The target is trigger factor from Paracoccaceae.

Target sequence: MPELADFEGAWRIERIVRNAIGEDATFAGAARFVREGDVLRLTEAGQMRIGAQSFHAERQYLWQQDGGLIRLNFDDGRFFHAFDPAAPAPQAHHDCAPDLYRVGYDFSHWPDWRAEWHVTGPRKDYRMCSSYFRDAA

Starting nanobody (VHH), numbered sequentially along the chain: QVQLVESGGALVQPGGSLRLSCAASGFTVKNHVVRWYRQAPGKEREWVAGMDDLGIEKSYEDSVKGRFTISRDDARNTVYLQMNSLKPEDTAVYYCNVEADKQYWGQGTQVTVSS

Computed backbone of the complex, before any changes:
């Protein structure tokens, strides 16, 4: 089971979005966890594809150890969710009414790992699977 | 009454910077997808930058990547586009767009980059 420090460094990321209401998407790029005191800043950047269109996309999170949990905040410090990396199938959610963001993590093939989101709401119904691979280069 | 009002467009020299603002009234931009578009004379309106509903994912058209930054201030109900290292090809009318129960558009603000 990984601890916060085990995430530090560079990762290759692949993401697939399967959308029940809107368009599917794919994303390929790099993820990097950089130590900032007690926090790891996760930056993800790469190319998103929706149909024939391709464009640059990026996102950031702040990860920190919170007892036995790993806590994620948005880059402005607002709480996002927390998960137990030691659980067999770590799960969490983030309520952003009227929408619900549910996530499951899979660390069983460490150092490769995945996060799978299911996002539901009045105008949303999509699943997003992000796969992270340790980047040797 | 729902309105989006862009401001901050100006005449600037190449290499200069501008910050565009898009103030919303009659609804809130929080938890909505926000975008900037631009339209140069004689061309189709084109997407420039976007931000997802949570404000996490920011996306950019390739020609502005690294030069432009989209942001949102929920307390001021305002969307911004910071434009750095401006080039003559950035000359256009810039439009703010918010996707909520329907698409909302501003009237646009003129940016001119000329030596």
């Amino acid at each position: 089971m990984p601890e916060l420090a085990d995430f530090e460094g560079a990762w290759r990321i692949e993401r697939i979005v399967r959308n029940a209401i809107g368009e599917d998407a794919t994303f390929a790029g790099a993820a990097r966890f950089v130590r900032e005191g007690d926090v790891l800043r996760l930056t993800e950047a790469g190319q998103m594809r929706i149909g024939a269109q391709s464009f640059h996309a990026e996102r950031q999170y702040l990860w920190q150890q919170d007892g036995g949990l790993i806590r994620l905040n948005f880059d402005d410090g607002r709480f996002f969710h927390a998960f137990d990396p030691a659980a067999p199938a770590p799960q969490a959610h983030h309520d952003c009414a009227p929408d619900l963001y549910r996530v499951g993590y899979d660390f069983s093939h460490w150092p490769d790992w995945r996060a799978e989101w299911h996002v539901t709401g009045p105008r949303k119904d999509y699943r997003m699977c992000s796969s992270y691979f340790r980047d040797a280069a | 009454q729902v309105q989006l009002v862009e401001s901050g467009g100006a005449l600037v020299q190449p290499g200069g910077s501008l910050r565009l603002s898009c103030a919303a009234s009659g609804f809130t931009v929080k938890n909505h997808v926000v975008r900037w578009y631009r339209q140069a004379p004689g061309k189709e309106r084109e997407w420039v930058a976007g931000m997802d509903d949570l404000g996490i994912e920011k996306s950019y058209e390739d020609s502005v990547k690294g030069r432009f930054t989209i942001s949102r201030d929920d307390a001021r109900n305002t969307v911004y586009l910071q434009m750095n290292s401006l080039k003559p090809e950035d000359t256009a009318v810039y439009y703010c767009n918010v996707e909520a129960d329907k698409q909302y558009w501003g009237q646009g603000t003129q940016v001119t980059v000329s030596s």

All structures and binding outcomes described here are predicted by computation, and none has been measured.

## Design 1: D101->E

The substitution D101->E, in the binder's CDR3, is predicted to leave binding about the same. Aspartate only grazes target R123, and glutamate, with the same charge and one more methylene, does likewise. A salt bridge appears elsewhere, between binder K58 and target D75, without evident benefit. The starting sequence remains the incumbent, the best design so far and the parent of the next.

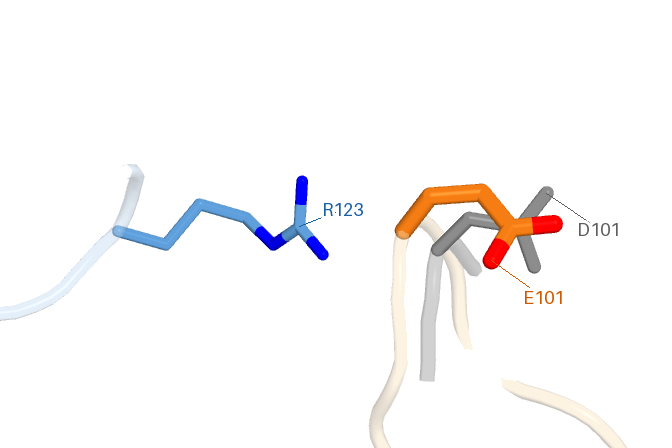
D101->E beside target R123, with the old side chain in gray, the new one in orange and target residues in blue. Here and below, any dashes link polar atoms that lie close in one sampled model; the text goes by what most predictions agree on, which may be fewer bonds.

## Design 2: I56->F

With I56->F in CDR2, the nanobody is expected to be a much weaker binder. Isoleucine packs against target R59, Y61, F74 and F80, a largely aromatic patch, whereas the phenylalanine variant cannot be placed reliably on the target. Both side chains are hydrophobic, so the likely difficulty is the size and shape of the rigid ring. I56 stays.

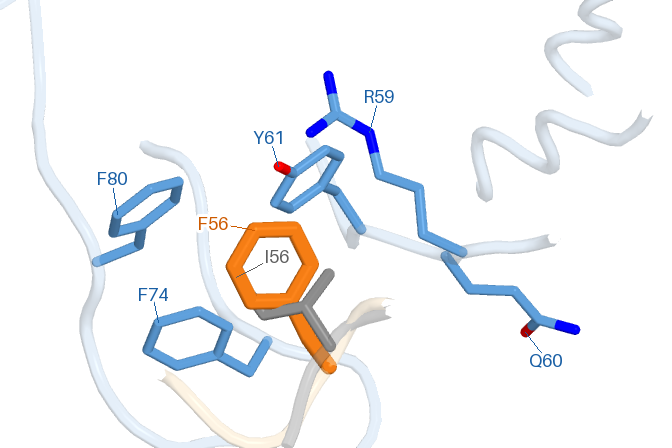
I56->F among target R59, Q60, Y61, F74 and F80.

## Design 3: N31->W

In CDR1, N31->W is predicted to impair binding severely. Asparagine lies at the rim of the interface, in slight contact with target C96 and A97. With tryptophan, no dependable bound arrangement emerges. The rim may lack room for an indole, although there are no new contacts against which to check this. The substitution is discarded.

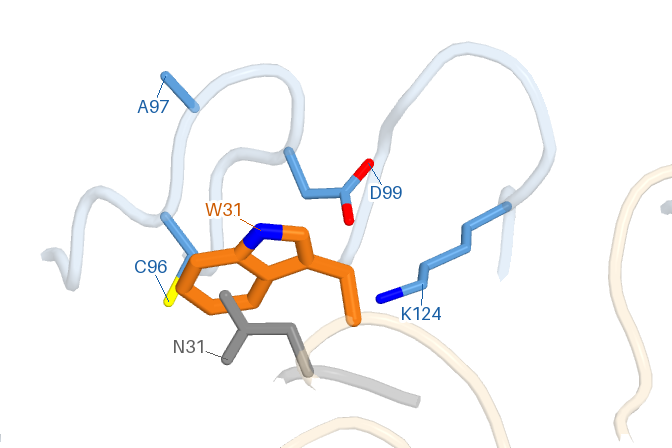
N31->W near target C96, A97, D99 and K124.

## Design 4: D52->Q

The CDR2 substitution D52->Q is expected to give a far weaker binder. Aspartate only brushes target R59, yet replacing it with a longer, neutral amide leaves the binding mode uncertain. So light a contact does not explain so large a loss. Aspartate may help shape the loop, or its charge may suit the nearby arginine. The incumbent stands.

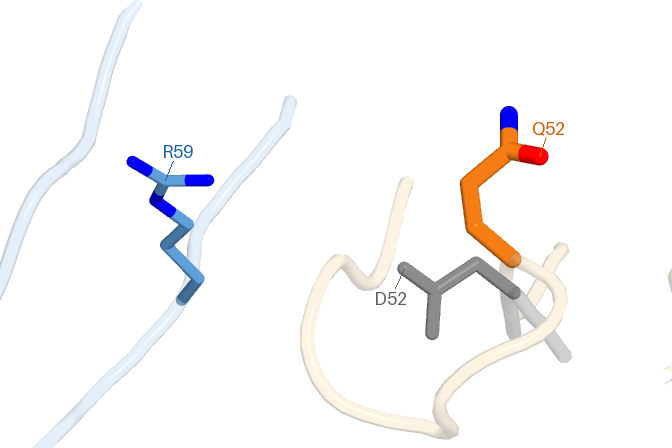
D52->Q beside target R59.

## Design 5: D53->T

At the next CDR2 position, D53->T is predicted to impair binding greatly. Aspartate hydrogen-bonds to target Y101 and lies against target K124, forming a salt bridge with it, though it also sits near the like charge of target D99. Threonine would relieve that repulsion but cannot make the salt bridge, and the variant yields no convincing complex. The attraction appears to outweigh the repulsion, and D53 is kept.

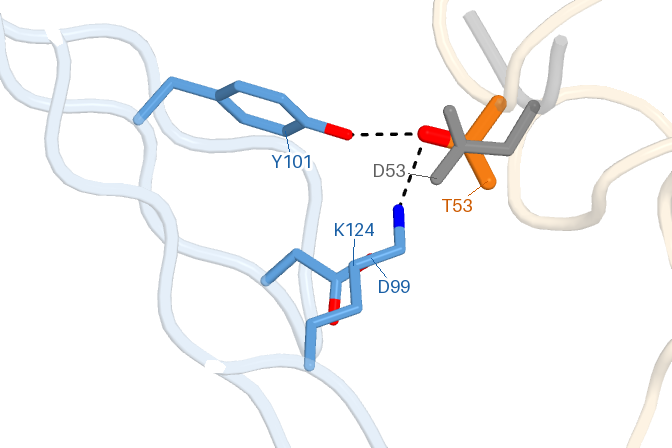
D53->T with target D99, Y101 and K124.

## Design 6: A100->W

A much weaker binder is expected from A100->W in CDR3. Tryptophan, like alanine, makes only glancing contact with target R123. Elsewhere, binder K65 gains a hydrogen bond to target H56, but binder L54 loses its packing against target C96, and binder E57 its salt bridge with target R59. The added bulk seems to disturb CDR2 contacts while supplying little of its own. Alanine remains.

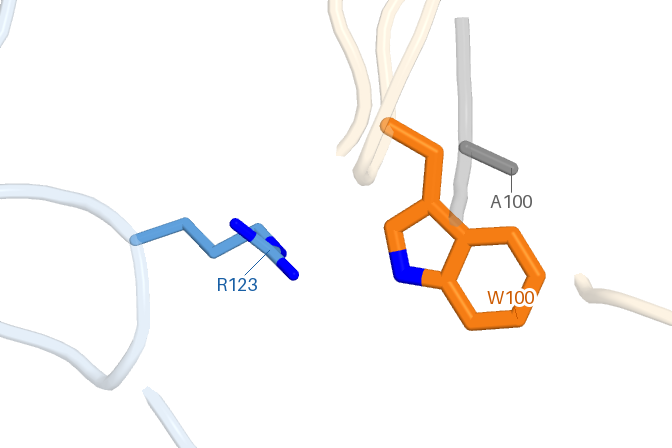
A100->W beside target R123.

## Design 7: D52->L

Back in CDR2, D52->L is predicted to impair binding sharply. Leucine trades a faint contact with target R59 for an equally faint one with target M48. Binder D53 no longer sits close to target D99, but the salt bridge from binder E57 to target R59 is lost. Since both a polar and a hydrophobic replacement fare badly, the position probably needs a short acidic side chain. D52 is retained.

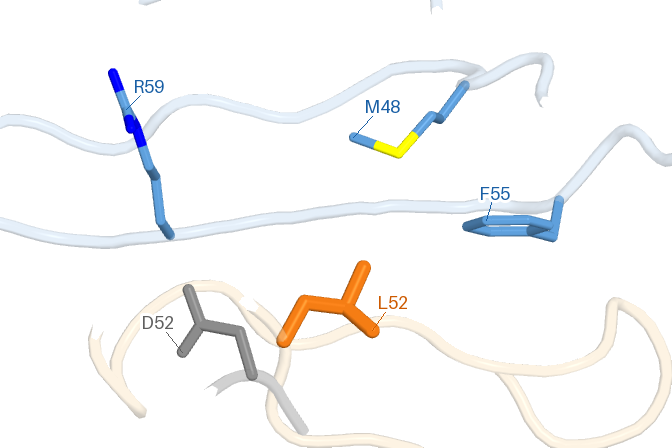
D52->L with target M48, F55 and R59.

## Design 8: D101->N

The CDR3 variant D101->N is expected to be a weaker binder. Asparagine packs against and hydrogen-bonds to target R123, which aspartate hardly reaches. Binder D53 also gains a hydrogen bond to target Y126 and escapes the like charge of target D99, while binder E57 gains a salt bridge with target R15. Against this, binder L54 loses its packing with target C96. These mostly favorable changes do not account for the outcome, a reminder that added contacts need not make a better design. The incumbent is unchanged.

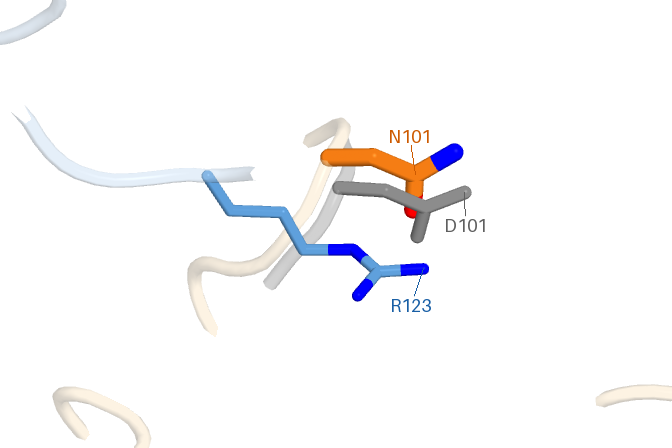
D101->N beside target R123, with the old binder laid onto the new pose.

## Design 9: H32->K

H32->K, in CDR1, is predicted to improve binding. Neither histidine nor lysine keeps a steady contact with the target. The new interaction is in CDR2, where binder L54 gains a backbone hydrogen bond to target R78. The effect is therefore probably indirect, perhaps through the way the neighboring loops settle together. This design becomes the incumbent, and K32 is carried forward.

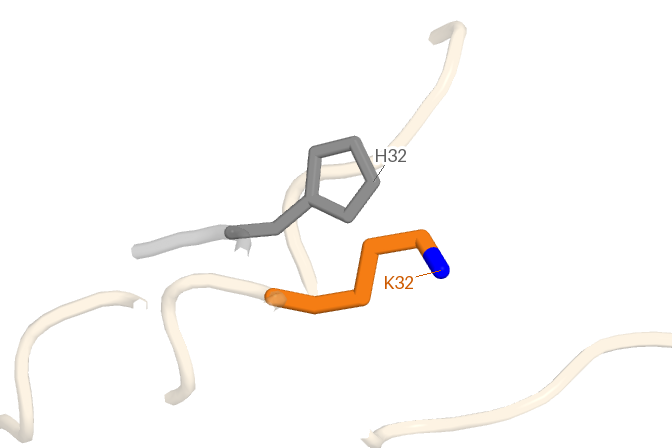
H32->K, with no target residue close enough to be drawn.

## Design 10: S59->F

Adding S59->F in CDR2 is expected to make a stronger binder. Serine rests against target F55 and A57; phenylalanine keeps both contacts and also reaches target M48. These nonpolar residues plausibly suit a broad ring better than a small hydroxyl. The gain comes even though binder E57 loses its packing with target A57 and its salt bridge with target R59. The new incumbent carries H32->K/S59->F.

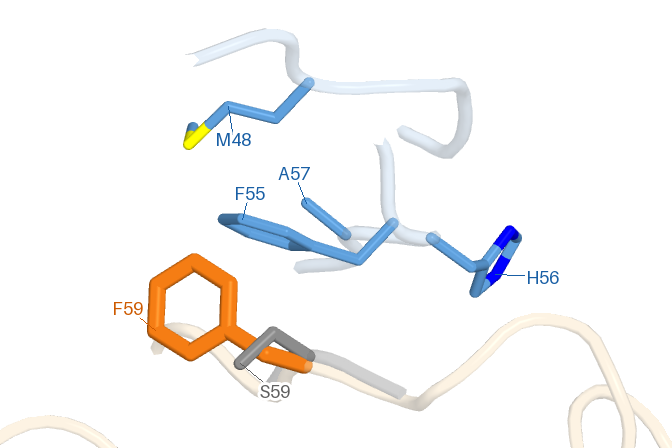
S59->F with target M48, F55, H56 and A57.

## Design 11: K58->V

The neighboring CDR2 substitution K58->V is predicted to impair binding severely. In the incumbent, lysine forms a backbone-to-backbone hydrogen bond with target E58 and a salt bridge with target D75. Valine keeps the backbone bond and packs against E58, but the salt bridge disappears, the nanobody shifts on the target, and binder Y60 loses its own packing with target E58. A short, branched hydrocarbon seems a poor substitute for a flexible, charged chain here. K58 stays.

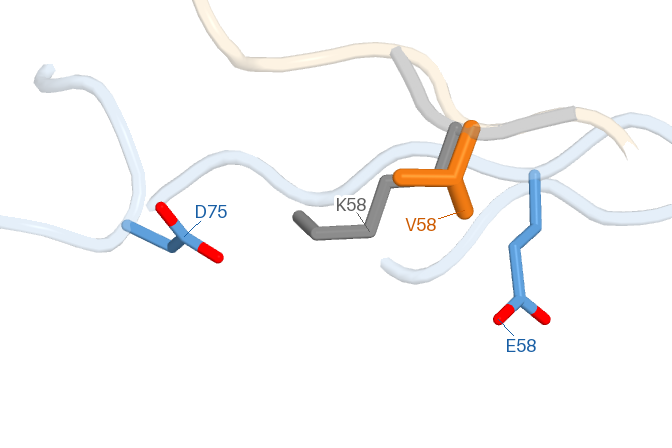
K58->V beside target E58 and D75.

## Design 12: K58->F

At the same position, K58->F is expected to give a weaker binder. The backbone bond to target E58 again survives, while the salt bridge with target D75 and the packing of binder Y60 against target E58 are again lost. A larger hydrophobic group thus does not replace lysine either, which suggests that charge or flexibility matters beyond size. The incumbent holds.

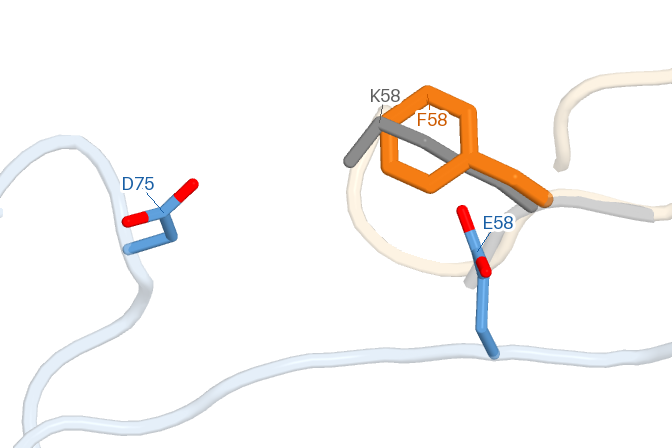
K58->F beside target E58 and D75.

## Design 13: I56->Y

I56->Y, in CDR2, is predicted to impair binding. Isoleucine now packs against target Y61 and F74. Tyrosine contacts both and adds target R59, while binder K58 loses its salt bridge with target D75. Taken with the phenylalanine result on the starting sequence, this suggests that the patch accommodates an aromatic ring poorly, despite being largely aromatic itself. Tyrosine is not adopted.

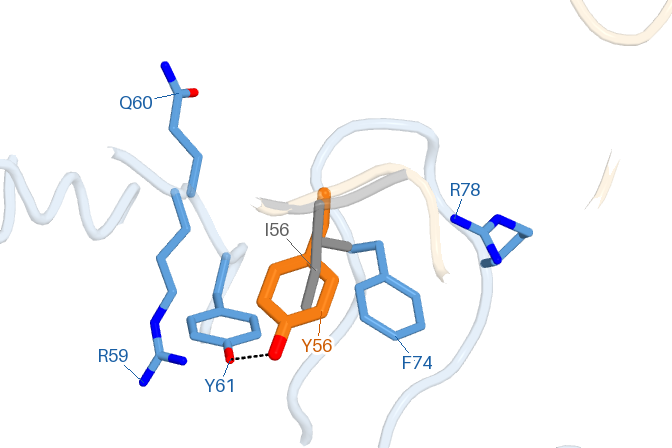
I56->Y among target R59, Q60, Y61, F74 and R78.

## Design 14: A100->P

Predicted binding is essentially unchanged by A100->P in CDR3. Alanine has only a marginal contact with target R123, and proline has no lasting contact with the target. The loop apparently tolerates this compact residue, despite its restricted backbone, far better than it does tryptophan. With nothing gained, the incumbent keeps A100.

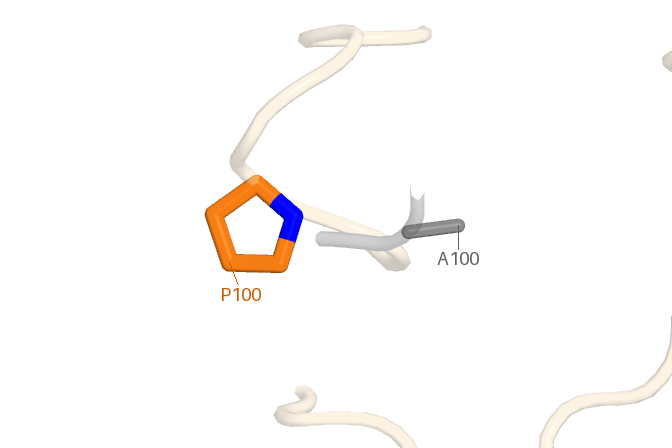
A100->P, with the old binder laid onto the new pose and no target residue near enough to be drawn.

## Design 15: D53->I

With D53->I in CDR2, the design is expected to be a far weaker binder. The incumbent's aspartate still forms its salt bridge with target K124, close to target D99. Isoleucine brings only hydrocarbon to these charged surroundings, and the variant has no reliable position on the target. As with threonine, loss of the carboxylate is the likely cause. D53 remains.

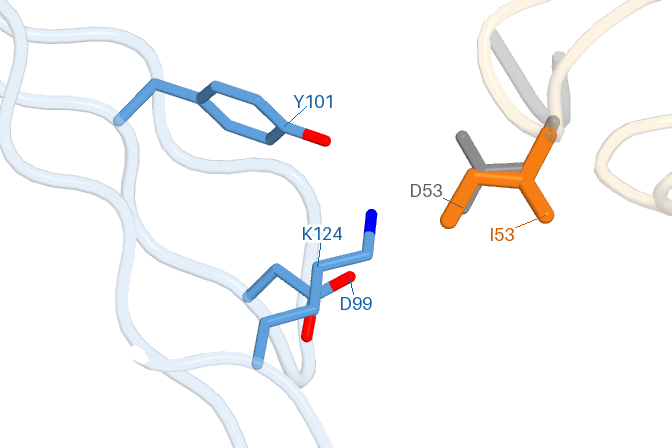
D53->I with target D99, Y101 and K124, the variant laid onto the earlier design's pose.

## Design 16: I56->L

The CDR2 substitution I56->L is predicted to improve binding. Leucine retains the packing against target Y61 and F74 and extends it to target R59. Binder L54 now also packs against target F74, and binder E57 recovers its salt bridge with target R59, although binder K58 loses its bridge to target D75.

Tyrosine reaches the same target residues with the opposite outcome, so shape probably decides the fit. Leucine keeps the volume and aliphatic character of isoleucine while moving the branch one carbon outward. The incumbent becomes H32->K/I56->L/S59->F.

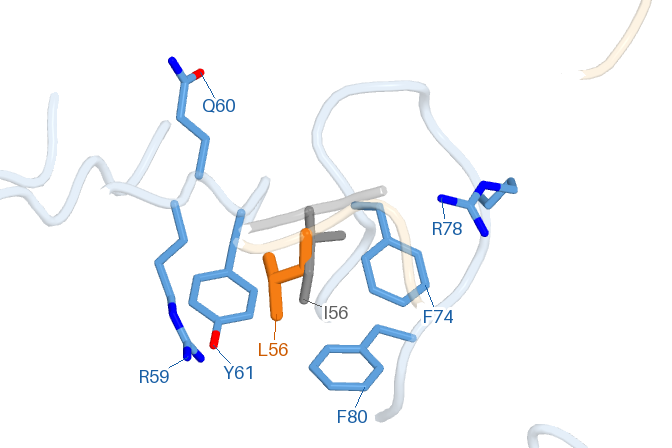
I56->L among target R59, Q60, Y61, F74, R78 and F80.

## Design 17: K58->Y

K58->Y, in CDR2, is expected to produce a much weaker binder. Tyrosine preserves the backbone hydrogen bond with target E58, but binder Y60 loses its packing against target H56, and binder E99 its salt bridge with target R123. This incumbent already lacks the bridge to target D75, so losing it cannot explain every setback at this position. Lysine may instead help the surrounding interface sit properly, and it is kept.

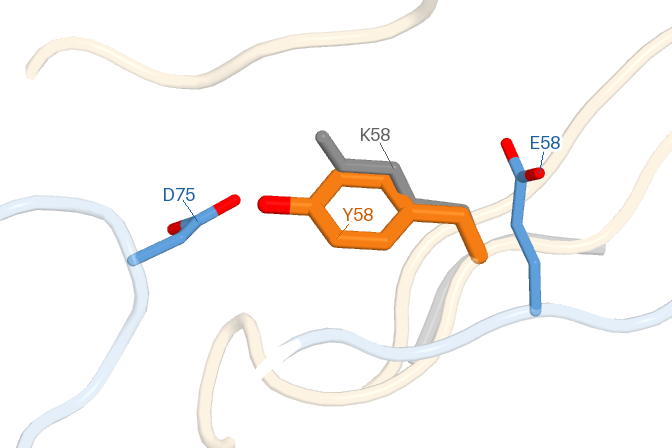
K58->Y beside target E58 and D75.

## What the predictions favor

The best design overall carries H32->K/I56->L/S59->F and is expected to be a much stronger binder than the starting nanobody, with a confidently modelled interface.

Final sequence: QVQLVESGGALVQPGGSLRLSCAASGFTVKNKVVRWYRQAPGKEREWVAGMDDLGLEKFYEDSVKGRFTISRDDARNTVYLQMNSLKPEDTAVYYCNVEADKQYWGQGTQVTVSS

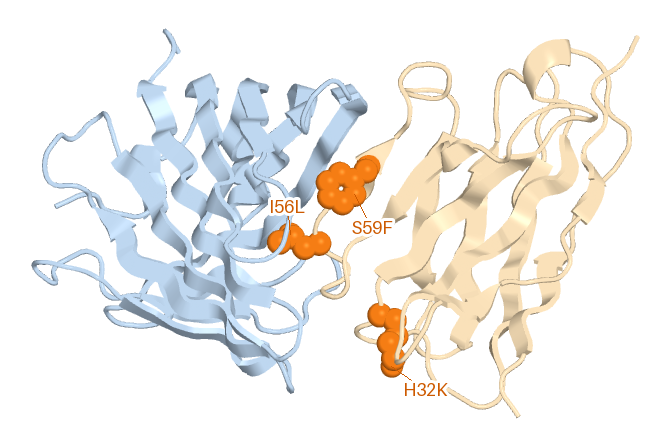
The whole final complex, with the target in pale blue, the binder in pale orange and the side chains from H32->K/I56->L/S59->F as orange spheres.

The predictions favor an interface carried by CDR2 and the adjoining framework. Binder K58 and Y60 form backbone hydrogen bonds with the target strand at E58 and H56, respectively. Further support comes from binder W47 against target F55, binder K65 against target H56, a hydrogen bond from binder D62 to target Q47, and a salt bridge from binder E99 to target R123.

Two hydrophobic patches call for different shapes. Target M48, F55 and A57 favor phenylalanine over serine at binder position 59. Target Y61 and F74 favor an aliphatic side chain at binder position 56, with leucine the best of those tried. Alongside it, binder L54 covers target F74, C96 and Y101.

Among the binder's charged residues, the predictions favor keeping D53 opposite target K124, along with D52 and K58, whose importance exceeds their visible side-chain contacts. Lysine is preferred to histidine at position 32, probably for indirect reasons. The changes to avoid in the binder are neutral replacements at 52 and 53, aromatic rings at 56, valine or aromatic residues at 58, asparagine at 101, and tryptophan at the peripheral positions 31 and 100.